Edits to a minibinder against the nitrite reductase subunit NirD

The target was NirD, the small subunit of a nitrite reductase from Burkholderiales, or possibly one domain of it. Its site consisted mainly of β-strands and adjoining loops.

Target sequence: MSQAHHPETWTAICTLRDIVPNTGVCALVDRQQVAVFRIGRGEEVYAIANFDPNSQANVLSRGLVGSLGDRIVVASPIYKHHFDLRTGECLEAPEHSVTAYAARVYDGKVWVAASATTGAATPAGVEEELAA

Starting binder, 83 residues: RLTFKEEIAKALRELDDEFSESLIEEIIDYFEDYRDEAKDSGLDYAVFSFLHGDYIYTFSAGFSDEDDYILTELEIESRRRRQ

Structure prediction before any mutation:
Amino acid sequence: MSQAHHPETWTAICTLRDIVPNTGVCALVDRQQVAVFRIGRGEEVYAIANFDPNSQANVLSRGLVGSLGDRIVVASPIYKHHFDLRTGECLEAPEHSVTAYAARVYDGKVWVAASATTGAATPAGVEEELAA
Amino acid sequence: RLTFKEEIAKALRELDDEFSESLIEEIIDYFEDYRDEAKDSGLDYAVFSFLHGDYIYTFSAGFSDEDDYILTELEIESRRRRQ
């Protein structure tokens, strides 16, 4: 009997083609609302929490994607705070940063890790080993 | 010299045949809404896409020195098989 098994840390949320380039979608990943963004027409994807602490609303997937300086960010639709898509950092108020999640494209699908990436650790090596 | 609306209309007419003038105006209205949102967003450079019918429209725009967004790229992609 499997008394406890770790929930799968990676969830396929949709096919890559389901995400319009340069937009975000909201997905439930292990009961967490996650905003998943596709940048460009390739396989570049990012995932951050959908909850914007500045506005107290689950809205980040609806934000406008673009650049601010050298960063790729989303601008929250409510008060226009900017969140770095790689790290979840809120540029105007780092204390209001949100969780960043590992996200990858594999086999035409977008996968998101349910466990938060802690700090600046990159998940790419782990994802590739899981996908193999 | 083309305005933002005229650049969009030109690009849509170059796709040809599937776009009536009324559809072109409808698509331009979507882009006007996105441009207004982008101007309020604080971004140096915005990329926005939306789906309408069988096509995905992608526009890139950035601030000019004149406080206006300048269209820098327009892409139009069919959701059906692209060839």
């Amino acid at each position: 009997m499997s008394q406890a098994h770790h929930p799968e840390t990676w969830t396929a949320i949709c096919t890559l083609r389901d995400i319009v380039p340069n937009t975000g979608v909201c997905a439930l990943v292990d009961r967490q609302q996650v905003a998943v963004f596709r940048i460009g027409r390739g396989e570049e994807v990012y995932a951050i929490a959908n909850f914007d602490p500045n506005s107290q609303a689950n809205v980040l997937s609806r934000g406008l994607v673009g650049s601010l300086g050298d960063r790729i960010v989303v601008a929250s639709p409510i008060y226009k705070h900017h969140f770095d898509l790689r790290t979840g950092e809120c540029l105007e108020a780092p204390e209001h940063s949100v969780t960043a999640y590992a996200a990858r494209v594999y086999d035409g699908k977008v996968w998101v890790a349910a466990s938060a990436t802690t700090g600046a650790a990159t998940p790419a090596g782990v994802e590739e080993e899981l996908a193999a | 010299r083309l305005t933002f609306k005229e650049e969009i209309a030109k690009a849509l007419r170059e796709l040809d045949d599937e776009f009536s003038e009324s559809l072109i105006e409808e698509i331009i209205d979507y882009f006007e809404d996105y441009r207004d949102e982008a101007k309020d967003s604080g971004l140096d450079y915005a990329v926005f896409s939306f789906l309408h019918g069988d096509y995905i429209y992608t526009f890139s725009a950035g601030f000019s020195d004149e406080d206006d967004y300048i269209l820098t790229e327009l892409e139009i992609e069919s959701r059906r098989r692209r060839q």

The structures and binding effects reported here were all computed, and no binder was made or assayed. Each step edited the best design so far, called the reference, and was compared with it. Edited positions always belong to the binder.

At the start, the binder's first strand paired with the target's Val65 and Ser67 through backbone hydrogen bonds from Val47, Asp44 and Tyr45. Leu43, in the preceding loop, lay against target Leu64, Gly66 and Ala75.

The first step, Ala38Glu, came out far behind in the prediction. Ala38, in the second helix, had only grazed target Leu64, and the variant could not be placed reliably on the target. A larger, charged side chain may have fitted poorly beside that leucine.

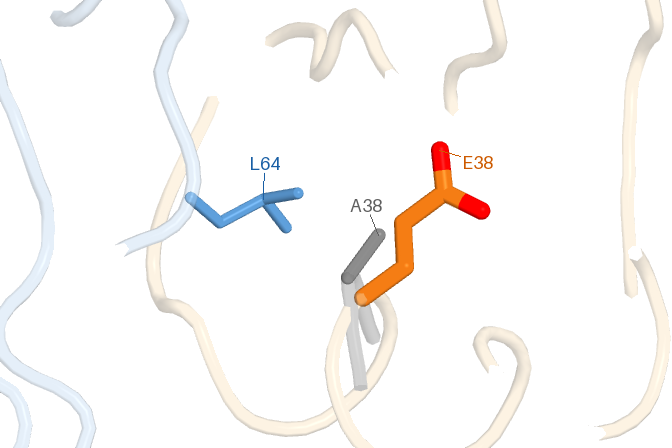
Ala38Glu near target Leu64, with the old side chain in gray, the new one in orange and target residues in blue. The close-ups each come from a single predicted structure, whose polar contacts are dashed; only those that persist from model to model count as bonds in the text.

Leu43Val + Tyr45Phe was predicted to bind more weakly, and its position on the target was uncertain. The shorter, branched valine may have lost leucine's reach to target Leu64, Gly66 and Ala75. Tyr45 had bonded to target Ser67 through its backbone, which phenylalanine shares, but the two edits were not separated.

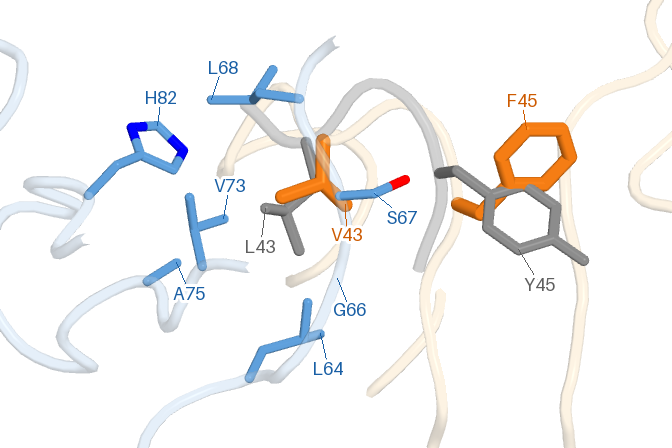
Leu43Val + Tyr45Phe, with target residues including Leu64, Gly66, Ser67 and Ala75.

Glu37Met left the score about level. Both side chains only brushed target Leu64 from the second helix, so the added hydrophobicity apparently found little to cover. The starting design remained the reference.

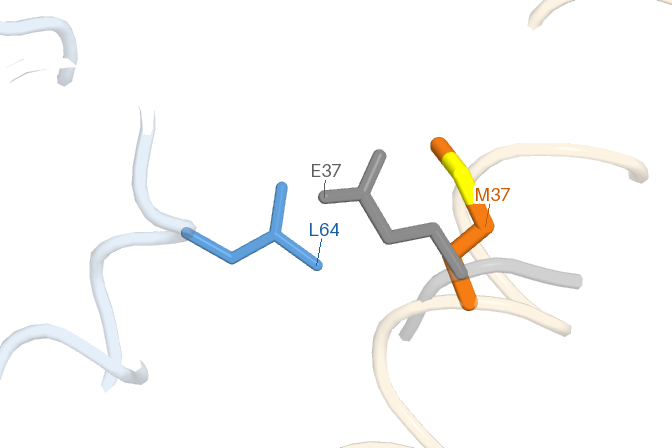
Glu37Met beside target Leu64.

Tyr45Val + Phe59Val was superior by the score and became the reference. Val45 kept the backbone pairing with target Ser67, while position 59, in the second strand, had no lasting target contact before or after. The contacts therefore did not explain the gain, although valine's preference for β-strands may have helped at either position.

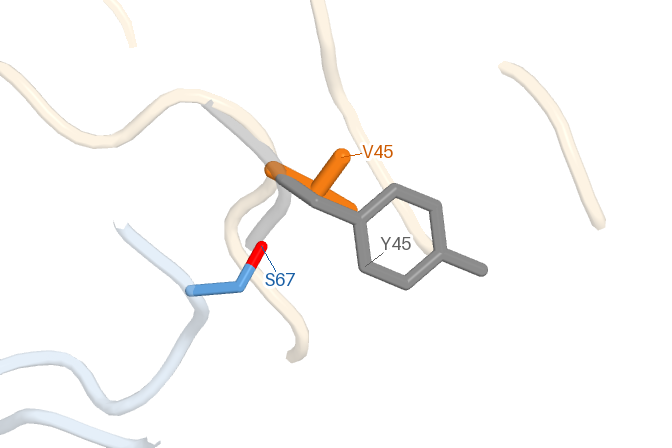
Tyr45Val beside target Ser67.

Asp40Trp + Ser41Thr + Glu75Trp was predicted to be severely damaging, leaving no dependable model of the complex. In the second helix, Asp40 had skimmed target Lys80 and Ser41 had made a backbone hydrogen bond to target His82. Glu75, in the third strand, had formed a salt bridge with target Arg41. Added bulk or branching may have crowded the interface, but no single edit could be blamed.

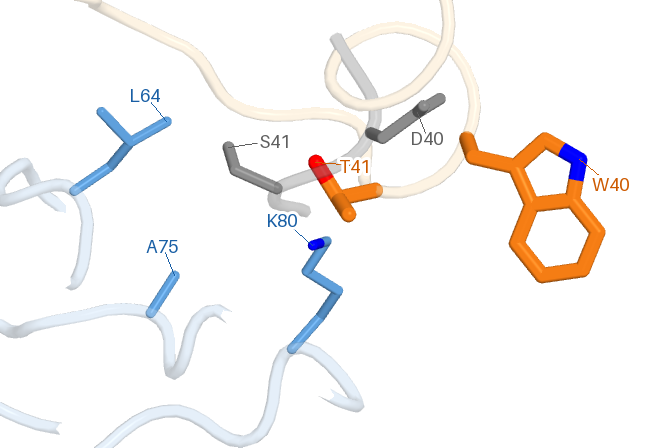
Ser41Thr and Asp40Trp laid onto the earlier design's pose, with target Leu64, Ala75 and Lys80.

Asp40Glu + Asp44Glu + Gly53Lys came out behind in the prediction. Glu40 still only skimmed target Lys80, Glu44 kept the aspartate's contacts with target Ser67, Leu68 and Gly69, and loop position 53 still made no stable target contact. The contacts left the loss unexplained, though replacing a flexible glycine could have strained the loop.

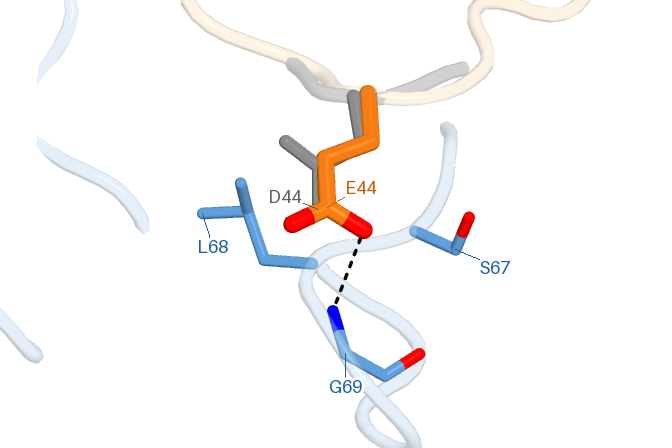
Asp44Glu with target Ser67, Leu68 and Gly69.

Ile56Leu was predicted to be neutral and was not retained. This second-strand side chain shifted from target Pro21 to Val20, apparently trading one hydrophobic contact for a comparable one.

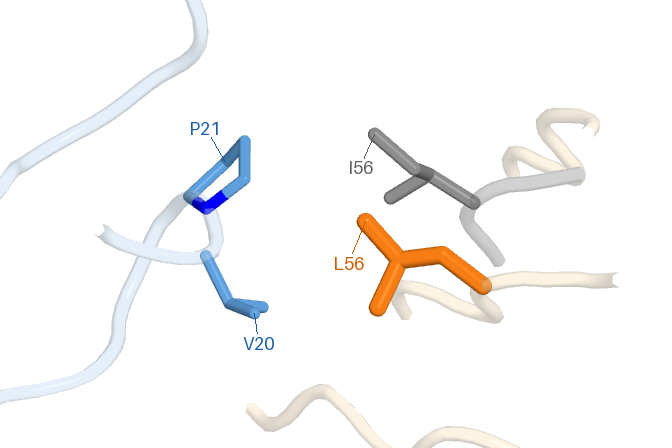
Ile56Leu beside target Val20 and Pro21.

Leu43Ser + Arg82Ala was far inferior by the score, with no reliable placement. Leu43 had covered target Leu64, Gly66, Ala75 and His82, a patch that a small polar serine would leave exposed. Binder Arg82 had rested against the similarly charged target Arg17. Since removing that repulsion seemed unlikely to hurt, the serine was the likelier cause.

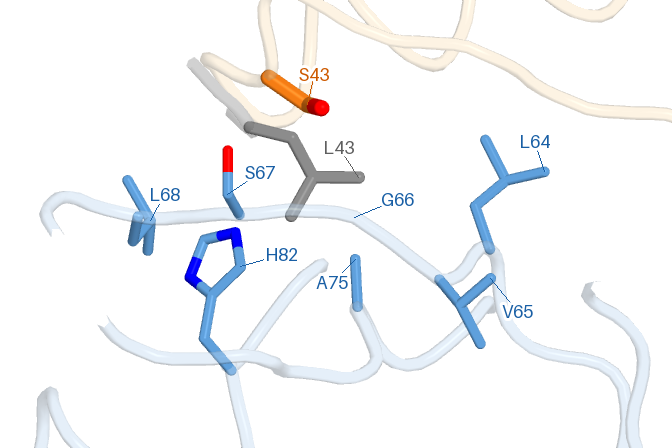
Leu43Ser laid onto the earlier design's pose, with target residues including Leu64, Gly66, Ala75 and His82.

Glu37Trp + Gly42Leu + Leu43Ser was predicted to bind much more weakly and also had no settled position on the target. Glu37 had lain against target Leu64, and Gly42 had lightly touched target Leu68 and His82. Bulk at either position may have interfered, but the repeated drop with Ser43 again suggested a need for the leucine.

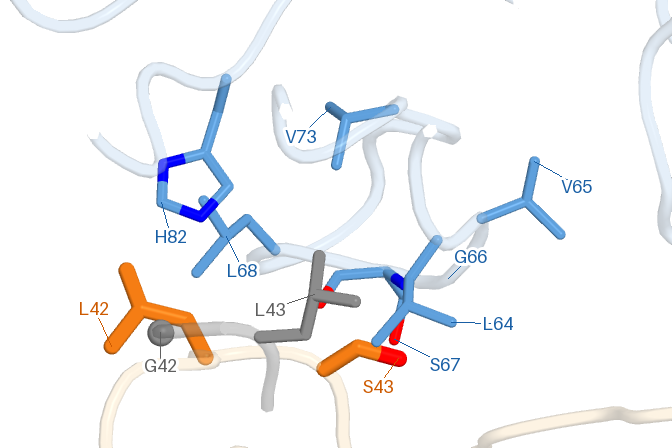
Leu43Ser and Gly42Leu laid onto the earlier design's pose, with target residues including Leu64, Gly66, Leu68 and His82.

Thr58Ile was predicted to be advantageous and was carried into the reference. In the second strand, threonine had hardly reached target Asn22, whereas isoleucine nestled against target Pro21 and Arg41. Binder Val47 also gained contact with target Val65, while Leu43 lost its contact with target Ala75. Isoleucine probably helped by keeping a strand-friendly branched shape while offering more nonpolar surface to the proline ring and the arginine's aliphatic stem.

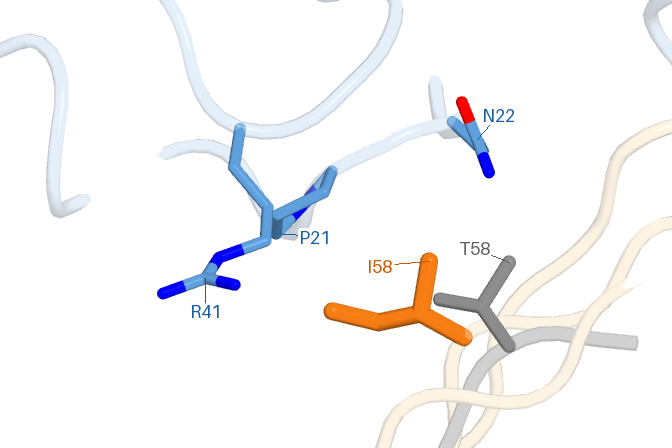
Thr58Ile with target Pro21, Asn22 and Arg41.

Asp40Glu + Val47Phe + His52Tyr scored about the same as the reference and was set aside. Phe47 kept the valine's contacts with target Asn22 and Val65 and extended to Ile39 and Gly66. Binder Val59 gained a backbone hydrogen bond to target Asn22, but Phe48 lost contact with target Leu64, so the changes may have cancelled. Position 40 stayed marginal, and position 52 had no persistent target contact.

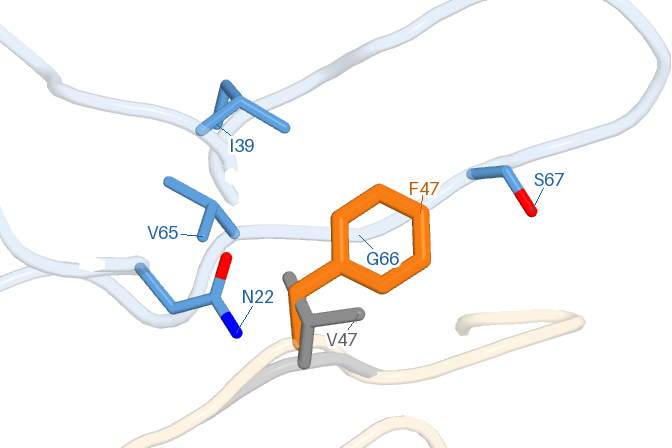
Val47Phe with target Asn22, Ile39, Val65, Gly66 and Ser67.

Glu37Ile + Ile58Gln + Val59His was inferior by the score. Gln58 still touched target Pro21 and hydrogen-bonded to Asn22, but gave up the contact with target Arg41, and binder Val47 lost its contact with target Val65. Ile37 only brushed target Leu64, and His59 lost the valine's faint contact with Asn22. The result was consistent with a nonpolar preference at position 58, without isolating it.

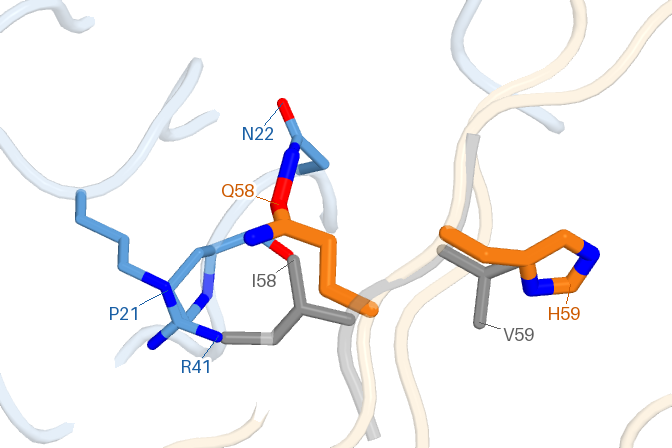
Ile58Gln + Val59His with target Pro21, Asn22 and Arg41.

Val47Phe + Arg82Asn was predicted to be tolerated, with no clear gain, and the reference stood. The ring again reached target Ile39 and Gly66, and binder Val59 again bonded to target Asn22. Neither residue at binder position 82 held a lasting contact. Broader coverage by the ring evidently did not ensure a better score.

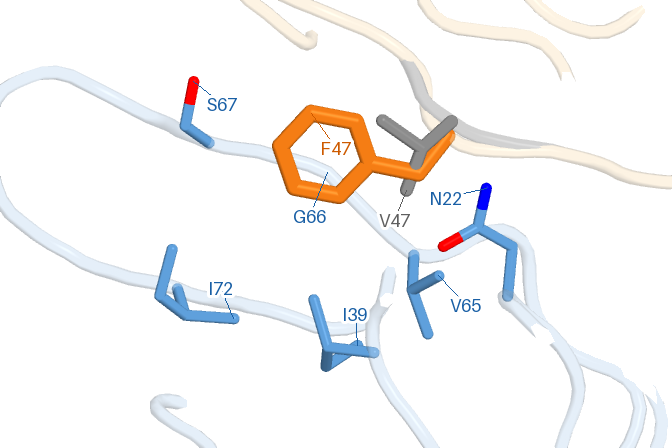
Val47Phe with target Asn22, Ile39, Val65, Gly66, Ser67 and Ile72.

Ser41Ala + Val47Phe + Arg82Asn came out ahead in the prediction, and all three edits entered the reference. Ala41 kept the backbone hydrogen bond to target His82, Phe47 lay against target Asn22, Val65 and Gly66, and Asn82 remained free. Binder Val59 gained its bond to Asn22, while Phe48 and Leu51 lost contact with target Leu64 and Val20, respectively. Only Ser41Ala distinguished this variant from the preceding one, so it accounted for the gain in this background. Its contact was unchanged, but alanine's stronger helix propensity may have steadied the end of the second helix.

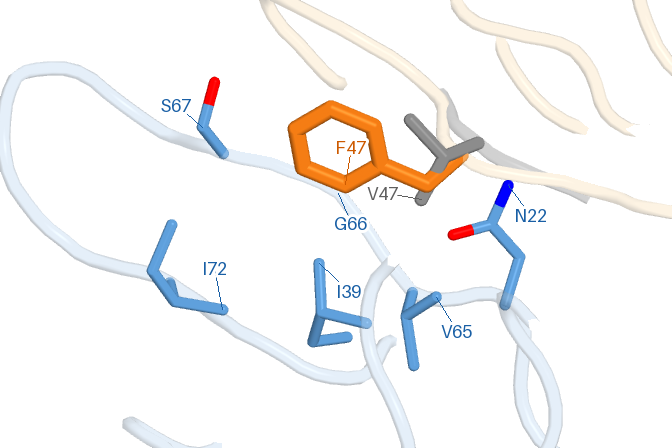
Val47Phe among target Asn22, Ile39, Val65, Gly66, Ser67 and Ile72.

Asp40Glu alone made no appreciable difference to the score and was not kept. The longer side chain made fuller contact with target Lys80 but formed no salt bridge. This also hinted that the loss with Asp40Glu + Asp44Glu + Gly53Lys had come from the other two edits.

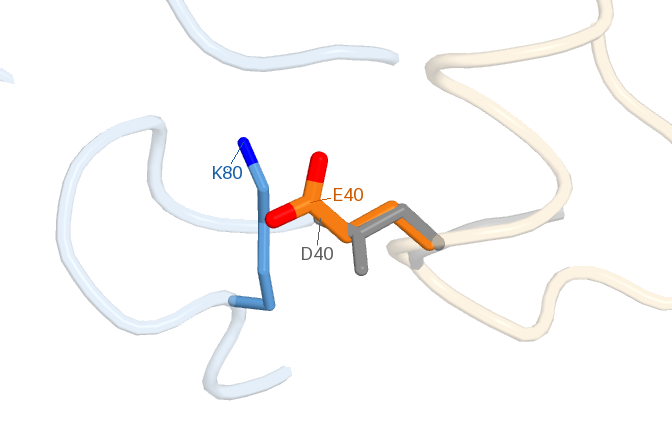
Asp40Glu beside target Lys80.

Glu75Phe was predicted to be tolerated, and the reference stayed as it was. The salt bridge to target Arg41 disappeared, but the ring still lay against that side chain. Aromatic rings can interact favorably with arginine, which may have offset the lost charge pair.

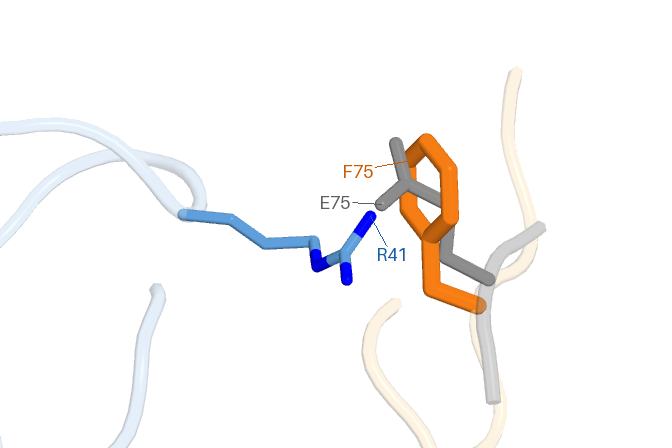
Glu75Phe beside target Arg41.

Tyr34Leu was predicted to bind more weakly and was discarded. Tyr34, in the second helix, had just touched target Leu64, and leucine lost that contact, while binder Leu51 regained target Val20. Such small changes hardly explained the loss; the tyrosine may also have supported the binder's own fold.

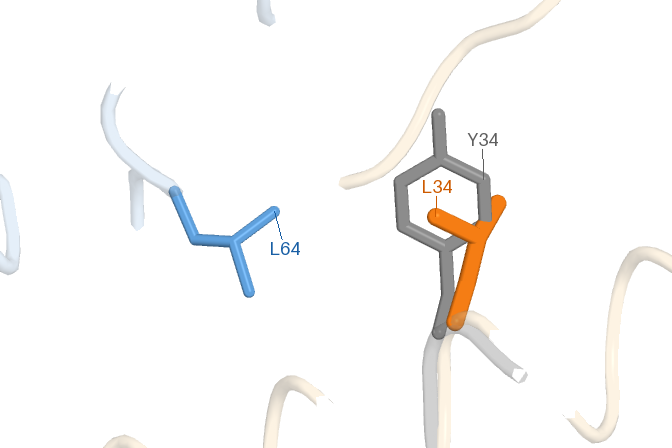
Tyr34Leu near target Leu64.

The best design overall carried Ser41Ala + Tyr45Val + Val47Phe + Thr58Ile + Phe59Val + Arg82Asn. It came out far ahead of the start in the prediction, and its interface was modelled with confidence.

Final binder: RLTFKEEIAKALRELDDEFSESLIEEIIDYFEDYRDEAKDAGLDVAFFSFLHGDYIYIVSAGFSDEDDYILTELEIESRRRNQ

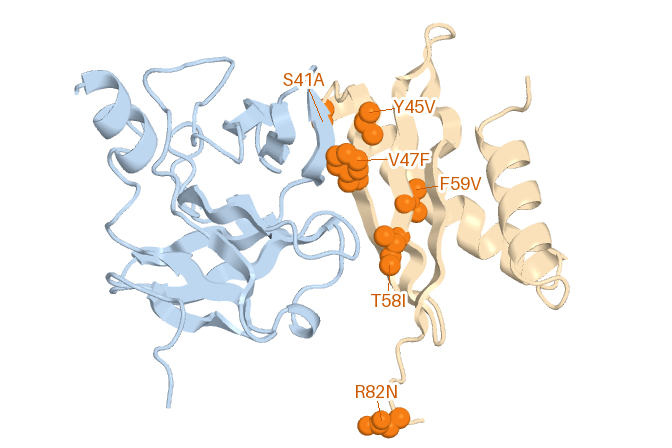
The whole final complex, with the target in pale blue, the binder in pale orange and the side chains that differ from the start as orange spheres.

Overall, the predictions favored a binder that paired its first strand with target Val65 and Ser67 through the backbones of positions 44, 45 and 47, with nonpolar side chains on either side. These were leucine at 43, over target Leu64 and Gly66, and isoleucine at 58, against target Pro21 and Arg41. Position 47 accepted valine or phenylalanine, valines at 45 and 59 were favored as a pair, and alanine was preferred to serine at 41. Binder Ser49 added a hydrogen bond to the backbone of target Pro21, and Glu75 and Glu77 formed salt bridges with target Arg41, although phenylalanine served about as well at 75. The predictions argued against glutamate at 38 and leucine in place of Tyr34. With less certainty, because those edits came in groups, they also disfavored a shorter or polar side chain at 43, glutamine at 58, and bulky additions around positions 37 to 42.